Scientist: What is the target, and what are we starting from?

Colleague: A DUF2153 domain-containing protein from Thermoproteaceae, a family of archaea. The binder is a nanobody of 122 residues, and both chains are numbered sequentially.

Scientist: Here are the two sequences.
Target: MGSEDLKRQAIRAHIAGLITRLENWVKDQKRFMDELQKYGDYIVTQDRLSLLLSAQAMLYYIERTLKDFESWLNNPMITSIMPIDMLKELEERLRDIAIEFVKLDIDHTSRYVDILRKMENENEIPDILRLYIEQRGIVPQRGQQGEQGEVPRFM
Starting binder: QVQLVESGGGSVQPGESLRLSCQASGRLFFLYIMAWYRQAPGKQRELVARINILDRTTYGDSAWGRFTISRDNTRNTVYLQMTSLNVEDTAVYYCNGESIFRSSGGGGNNYWGRGTQVTVSS

Structure prediction before any mutation:
């Protein structure tokens, strides 16, 4: 096996490992959100917020990794070293990951908005959190009457 | 990076139907929220229809009940089926693709086609 074949095999193995890790991150996030739904009422509001902020960091990592895959799979230098069957498999797995990511982001944002509304009613939102929320576009409707914890980015 | 090409425009009579297609270049088309916009002469560009990666759809007021957006991720194509066309539907129709990700750099996450003309006249 030549030196170039070893390099190509290493790149393919790295990509295969990374997509498996991405699938596991999505599974872990789904389980985390399900457990928070089941047991969240037994957790004080401040601790629920802390847990959601931690989950948001993991969602950001998933998002960034999906963007990396988009860049890589549109780069001919990378796709030329992959068998067609591997490319098809990667695209199918990435599609499933992206669908689940969007569902998680919607769910996370909805719960985050609900907690922020409760804290806003209690006048307890820290200023640094307000800035972070504005950068993410999560709370454009804070202080608005009526409308509901909709996720702005995907609606 | 992503290129969008519309087709299927043309001239039709009132009451007829027309199907627009938009072909996207590149891989991972499913990462995009796809939409059709239109611009009639002298008017602002307006949303006609939008479809996200979960296949949820949103329609502009002018399209409601008459137009249907759909996508085929295996063909990298989004469609606009237009029925019961009238003269007010005369416009250039534009395909739009917006990444599901928040913008992280500048200007790489929202793409437009060149448009296709739809003309409804007797």
């Amino acid at each position: 096996m030549g030196s170039e074949d070893l390099k190509r095999q290493a790149i393919r193995a790295h990509i295969a490992g990374l997509i498996t890790r991405l699938e596991n991150w999505v599974k872990d996030q789904k389980r985390f959100m399900d457990e928070l739904q089941k047991y969240g009422d037994y957790i004080v509001t401040q601790d629920r917020l802390s847990l959601l902020l931690s989950a948001q960091a993991m969602l950001y990592y998933i998002e960034r990794t999906l963007k990396d895959f988009e860049s890589w799979l549109n780069n001919p230098m990378i796709t030329s070293i992959m068998p067609i069957d591997m490319l098809k498999e990667l695209e199918e797995r990435l599609r499933d990951i992206a669908i689940e990511f969007v569902k998680l982001d919607i769910d996370h944002t909805s719960r985050y908005v609900d907690i922020l509304r409760k804290m806003e009613n209690e006048n307890e939102i820290p200023d640094i959190l307000r800035l972070y929320i504005e950068q993410r576009g999560i709370v454009p409707q804070r202080g608005q009457q009526g409308e509901q914890g909709e996720v702005p980015r995907f609606m | 990076q992503v290129q969008l090409v519309e087709s299927g425009g043309g001239s039709v009579q009132p009451g007829e139907s027309l199907r627009l297609s938009c072909q996207a270049s590149g891989r991972l088309f499913f990462l995009y929220i796809m939409a059709w916009y239109r611009q009639a002469p002298g008017k602002q560009r307006e949303l006609v229809a939008r479809i996200n990666i979960l296949d949820r759809t949103t329609y502009g007021d002018s399209a409601w009940g008459r137009f249907t957006i759909s996508r085929d991720n295996t063909r990298n194509t989004v469609y606009l089926q237009m029925t019961s066309l009238n003269v007010e539907d005369t416009a250039v129709y534009y395909c739009n693709g917006e990444s599901i990700f928040r913008s992280s750099g500048g200007g790489g996450n929202n793409y437009w086609g060149r448009g296709t003309q739809v003309t409804v006249s007797s």

Colleague: The site is mostly helical. Greasy target residues such as L73, L94, A98 and V102 sit among charged ones such as E63, E70 and E91, with F154 on a nearby loop. The binder's CDR1 lies over E70, L73, E91 and L94, CDR2 over A98 to K103, and CDR3 reaches E63, K67 and F154. Nothing here has been measured: the structures and the verdicts on binding are all computed.

Scientist: Take Y32F in CDR1 with R102L in CDR3. Would they leave the binder binding any differently from the current lead, which is still the starting design?

Colleague: Yes, far more weakly, by prediction, so the lead stays. Y32 packs on the target's E70 and hydrogen-bonds to it. R102 bonds to E63 through its backbone and to the backbone of R136 through its side chain. The model finds no dependable placement for either new residue. Both edits remove polar groups, which probably hurts, but the pair can't be separated.

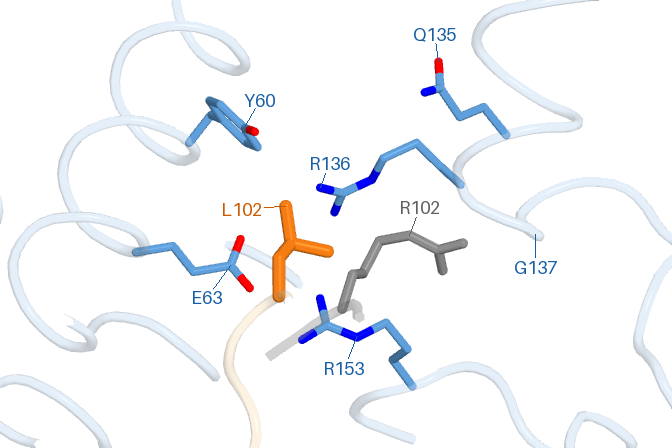
Close-up of R102L, with the old side chain in gray, the new one in orange and target residues including E63, R136 and R153 in blue. In every panel, a dashed line is a polar contact in that particular model; some don't hold up in repeat predictions, and the text doesn't count them.

Scientist: Next, R27S in CDR1 and S104T in CDR3. Would that variant outcompete the current lead?

Colleague: No, it plausibly loses by a wide margin, and the lead is unchanged. R27 packs on the target's L73 and forms a salt bridge with E91. S27 keeps a backbone hydrogen bond to N74 and gains one to the backbone of L73, but it has no charge to offer E91, which is the likelier weakness. Residue 104 only grazes K67 before and after.

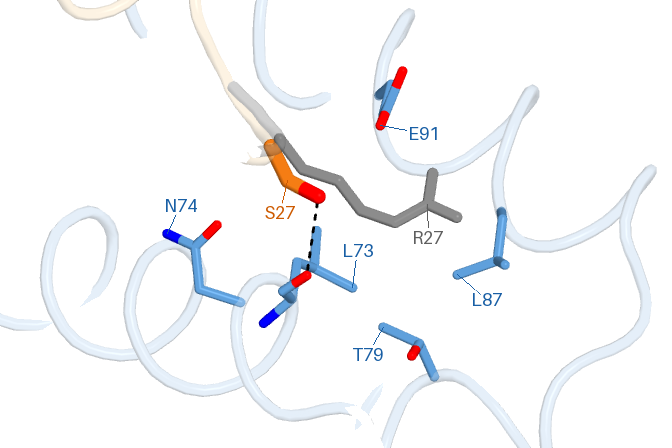
Close-up of R27S beside target residues L73, N74 and E91.

Scientist: G26S and L28I, both in CDR1. Is this variant a tighter or a looser binder than the lead?

Colleague: Much looser, according to the model, so neither edit is kept. S26 gains a hydrogen bond to the target's N74. L28 packs on E70, L73, E91 and L94, whereas I28 loses E91 and L94 and picks up N74. Nearby, R27 no longer packs on L73. Leucine and isoleucine are equally greasy, so the difference in shape may matter, though G26S could contribute.

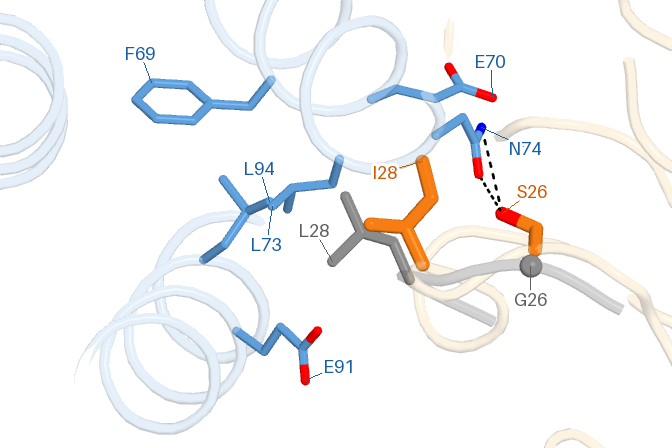
Close-up of L28I and G26S with target residues E70, L73, N74, E91 and L94.

Scientist: L28G in CDR1, with I100F in CDR3. Is binding impaired?

Colleague: Yes, severely, in the prediction, and the lead holds. Glycine has no side chain to replace L28's packing across E70, L73, E91 and L94. I100 packs on the target's F154, and F100 has no settled position in the model. Losing the leucine is a plausible cause, but I100F isn't cleared.

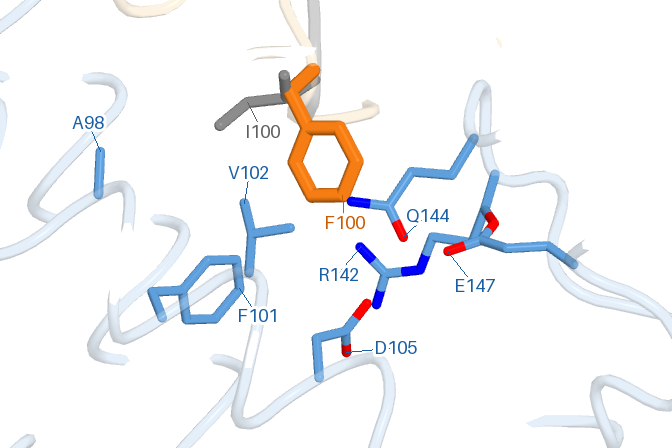
Close-up of I100F near target residues A98, F101, V102 and D105.

Scientist: R27F and L31K, both in CDR1. Is this variant expected to keep, gain or lose binding?

Colleague: It's likely to lose a great deal, so the design to beat is the same. R27 pairs with the target's E91, and L31 packs on E70. Neither replacement gets a trustworthy pose. Phenylalanine, like serine earlier, can't form the salt bridge, which may be the common problem at 27. L31K puts a positive charge near E70, yet that doesn't rescue the variant.

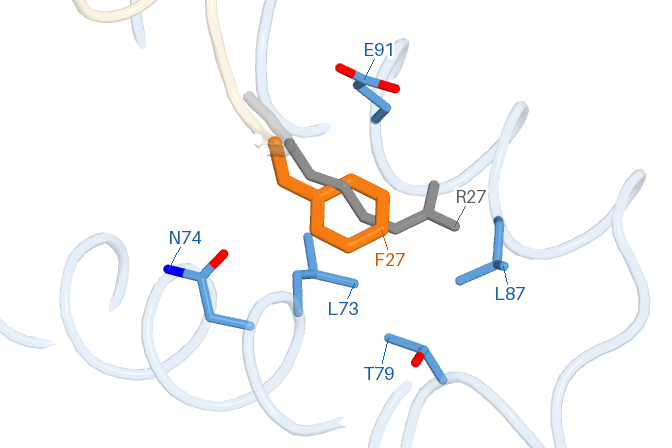
Close-up of R27F beside target residues L73, N74 and E91.

Scientist: L31D in CDR1 and F101N in CDR3. Would they leave the binder binding any differently?

Colleague: Yes, much more weakly, the model says, and both are dropped. F101 packs on the target's E63, L66 and K67, and L31 packs on E70. The new side chains can't be placed with any certainty. D31 would bring a negative charge towards E70, and N101 gives up a large aromatic ring. Either could plausibly do the damage.

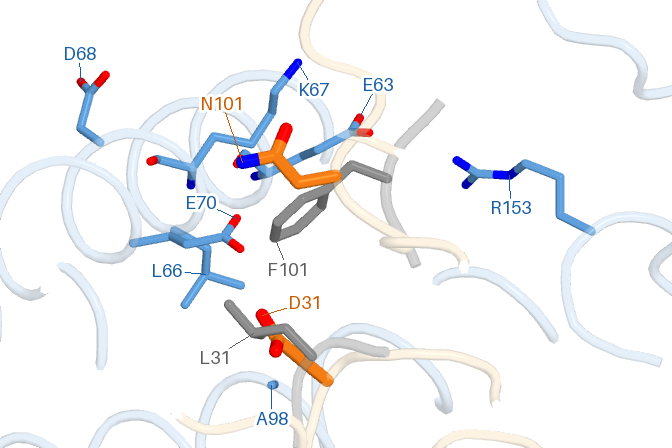
Close-up of F101N and L31D, laid onto the earlier pose, with target residues E63, L66, K67 and E70.

Scientist: F30Y in CDR1 and I53L in CDR2. Would this variant outcompete the lead?

Colleague: No, it's predicted to lose badly, so the lead stands. F30 packs on the target's L94, R95 and A98. Y30 bonds to the backbone of E91 but packs only on R95. L53 trades A98 for I99 and keeps V102. One reading is that the new hydrogen bond doesn't repay the lost greasy packing. L31 also comes away from E70.

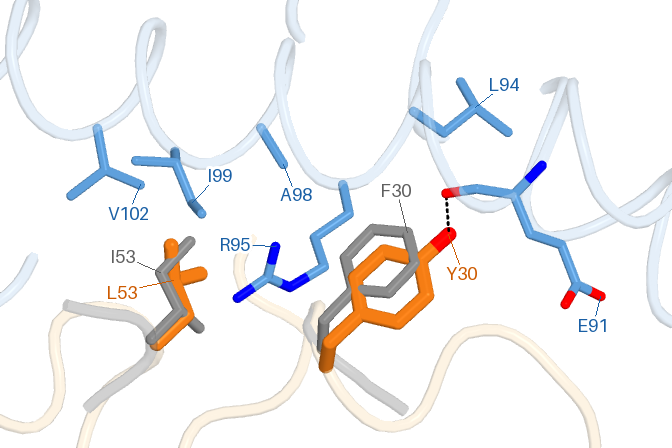
Close-up of F30Y and I53L with target residues E91, L94, R95, A98 and V102.

Scientist: I100W and S104R, both in CDR3. Tighter or looser?

Colleague: Far looser, by prediction, and nothing is carried forward. The contacts themselves look richer: W100 packs on the target's E63, L66, F101, V102 and F154, and R104 forms a salt bridge with D105. Meanwhile L28 loses E91 and L94, and F30 loses A98. Perhaps the bulky additions disturb CDR1's fit, but the contacts don't settle it.

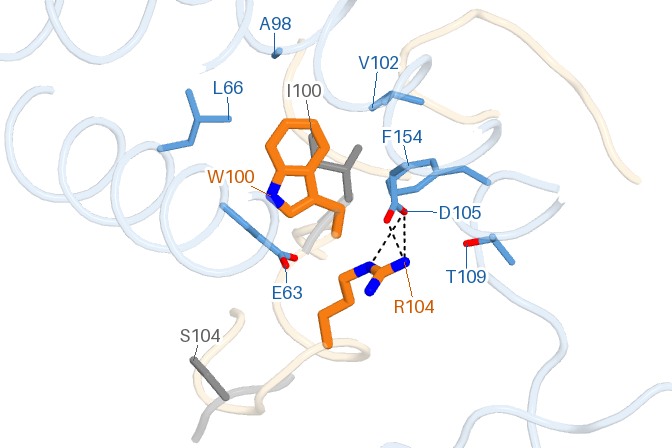
Close-up of I100W and S104R with target residues E63, L66, V102, D105 and F154.

Scientist: F30R in CDR1 and I53V in CDR2. Is binding impaired?

Colleague: Yes, heavily, in the model, so the lead is still the starting design. F30 sits against L94, R95 and A98, and I53 against A98 and V102. Neither new residue has a reliable pose. An arginine at 30 would bring positive charge close to the target's R95 and into a greasy patch, a plausible reason for the loss. I53V can't be judged from this pair.

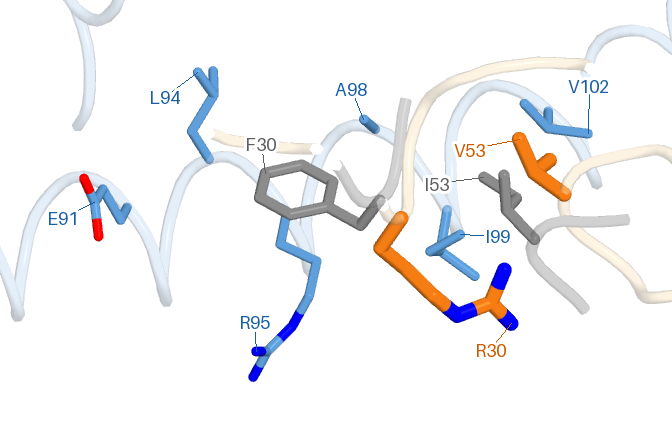
Close-up of F30R and I53V with target residues L94, R95, A98 and V102.

Scientist: Y32T in CDR1 and F101L in CDR3. Keep, gain or lose?

Colleague: Likely to lose, and by a lot, so both are set aside. Y32 packs on and hydrogen-bonds to the target's E70, while F101 covers E63, L66 and K67. The prediction is unsure where T32 and L101 go. Both edits remove an aromatic ring. L101 stays greasy, so greasiness alone may not be enough there, though Y32T clouds the point.

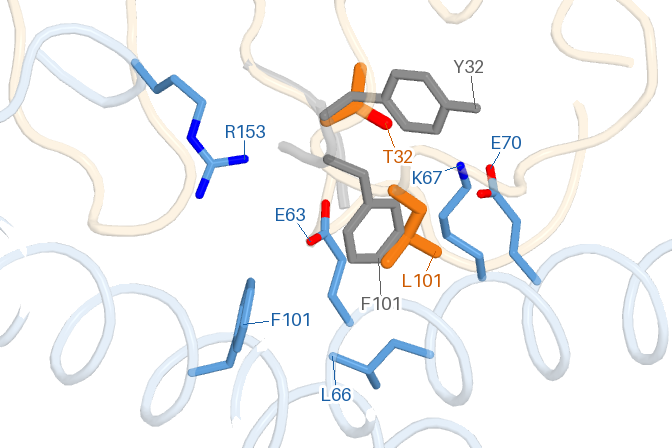
Close-up of F101L and Y32T, laid onto the earlier pose, with target residues E63, L66, K67 and E70.

Scientist: I53V again, now with S103R in CDR3. Any different from the lead?

Colleague: Yes, it's predicted to bind more strongly, and it becomes the current lead with both edits. S103 has no steady contact with the target. R103 forms salt bridges with E63 and D105, hydrogen-bonds to Q56, and packs on L59 and Y60. V53 keeps V102 but lets go of A98. The gain probably owes most to the arginine's charge meeting two acidic residues. It also shows that I53V is tolerable, which throws more suspicion on F30R in the previous I53V variant.

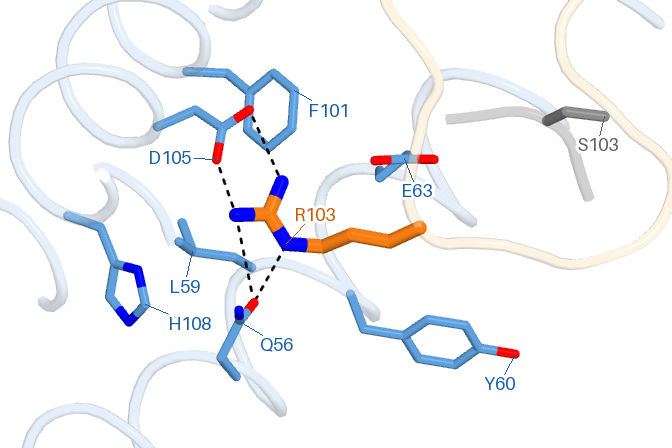
Close-up of S103R, with the old binder laid onto the new pose, and target residues Q56, Y60, E63 and D105.

Scientist: On that lead, R56D in CDR2 and S99N in CDR3. Would the variant outcompete it?

Colleague: Yes, plausibly it would, so D56 and N99 join V53 and R103 in the lead. The contacts offer little explanation. Residue 56 has no steady target contact before or after, and N99 merely brushes the target's E70. The pair is favored together, and neither edit can claim the credit.

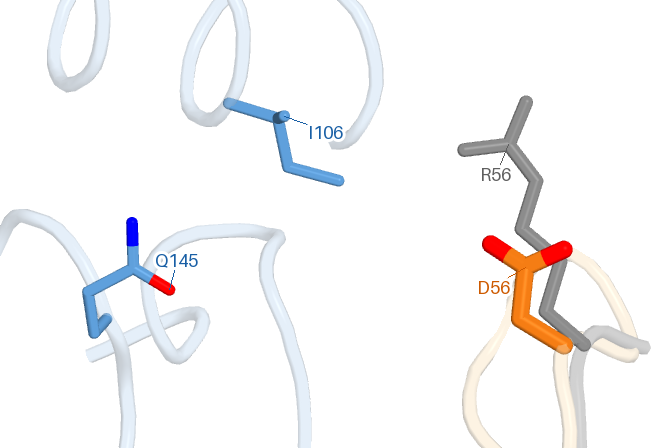
Close-up of R56D near target residues I106 and Q145.

Scientist: R102P and R103W, side by side in CDR3. Tighter or looser than this new lead?

Colleague: Much looser, as modelled, so the lead keeps both arginines. R102's backbone bond to the target's E63 disappears. R103 gives up its salt bridges with E63 and D105 and its bond to Q56, and W103 only skims E70. Tryptophan carries no charge to replace those pairings, a likely part of the loss, though R102P may share the blame.

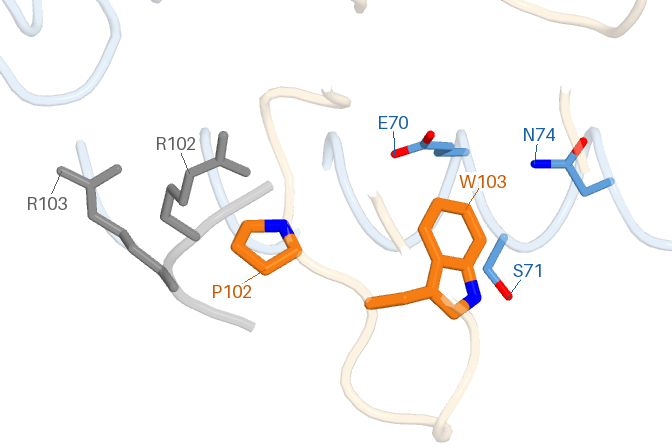
Close-up of R103W and R102P, with the old binder laid onto the new pose, and target residues E70, S71 and N74.

Scientist: V53I and T58V, both in CDR2. Is binding impaired?

Colleague: No, it's predicted to be preserved, about level with the lead, which therefore stays as it is. I53 regains packing on the target's A98 and keeps V102. Against that, I100 loses F154, and R103 loses Q56 and its salt bridge with E63. Those changes may roughly cancel. Residue 58 has no steady target contact either way.

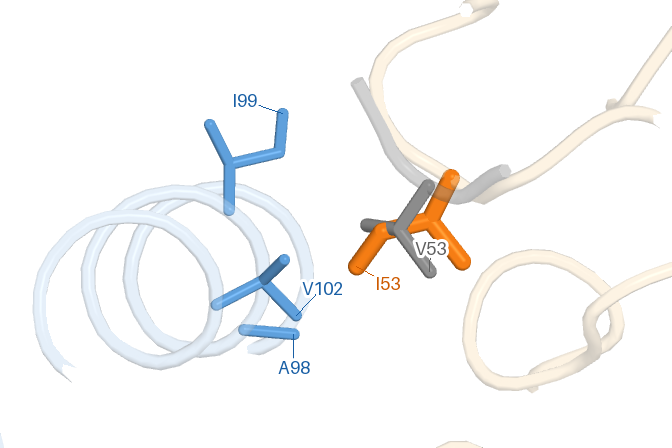
Close-up of V53I with target residues A98, I99 and V102.

Scientist: V53A in CDR2 and I100L in CDR3. Keep, gain or lose?

Colleague: Likely to lose binding, by a large margin, so neither is adopted. A53 hardly reaches I99 and V102, and L100 holds on to the target's F101 but not V102 or F154. R103 also loses Q56 and its salt bridge with E63. Alanine's smaller side chain plausibly leaves the greasy patch poorly filled, but I100L changes at the same time.

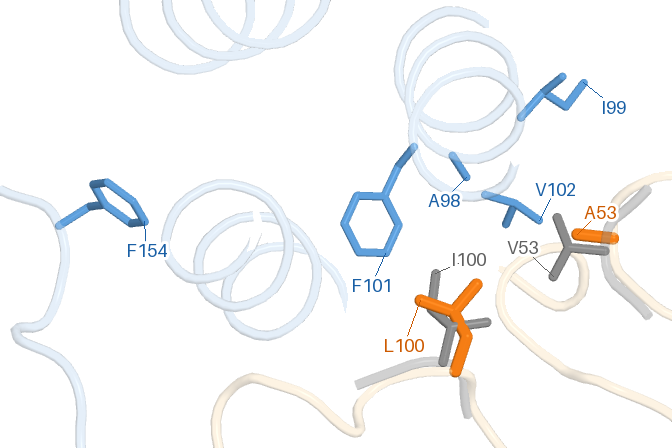
Close-up of I100L and V53A with target residues A98, F101, V102 and F154.

Scientist: Which design ends up best?

Colleague: The one carrying I53V, S103R, R56D and S99N. It's predicted to bind far better than the starting design, with a confidently modelled interface.
Final binder: QVQLVESGGGSVQPGESLRLSCQASGRLFFLYIMAWYRQAPGKQRELVARINVLDDTTYGDSAWGRFTISRDNTRNTVYLQMTSLNVEDTAVYYCNGENIFRRSGGGGNNYWGRGTQVTVSS

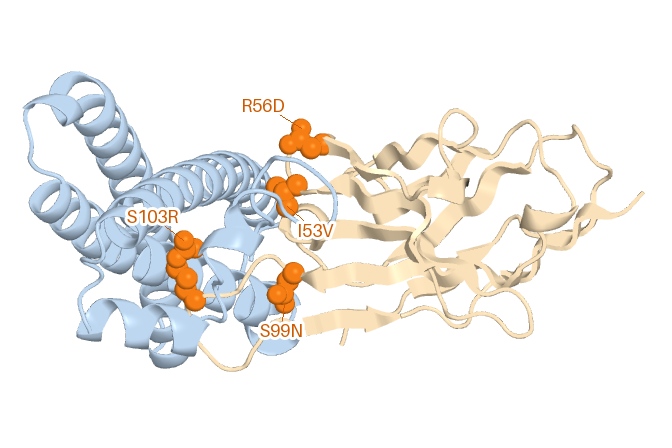
The whole final complex, with the target in pale blue, the binder in pale orange and the side chains that differ from the start as orange spheres.

Scientist: So what does this target want from a binder?

Colleague: In CDR1, the predictions favor arginine at 27 to pair with the target's E91, and greasy side chains at 28, 30 and 31, specifically leucine, phenylalanine and leucine. Y32 seems to need both its ring and its hydroxyl beside E70, since neither phenylalanine nor threonine does well there, though each was tried alongside another edit.

In CDR2, position 53 suits valine or isoleucine against V102. Alanine and leucine appear only in much weaker variants, again with partners.

In CDR3, I100 and F101 are best left alone: every variant that changes either is predicted to be far weaker. R102 looks worth keeping too, with the same caution about paired edits. The clearest opportunity is R103, whose positive charge meets E63 and D105.

Scientist: And what should a designer avoid?

Colleague: Avoid charge at 30 or 31, and loss of charge at 27 or 103. Don't count contacts alone, either: I100W with S104R adds several and is still predicted to fall far behind. D56 and N99 are favored as a pair, for reasons the contacts don't reveal.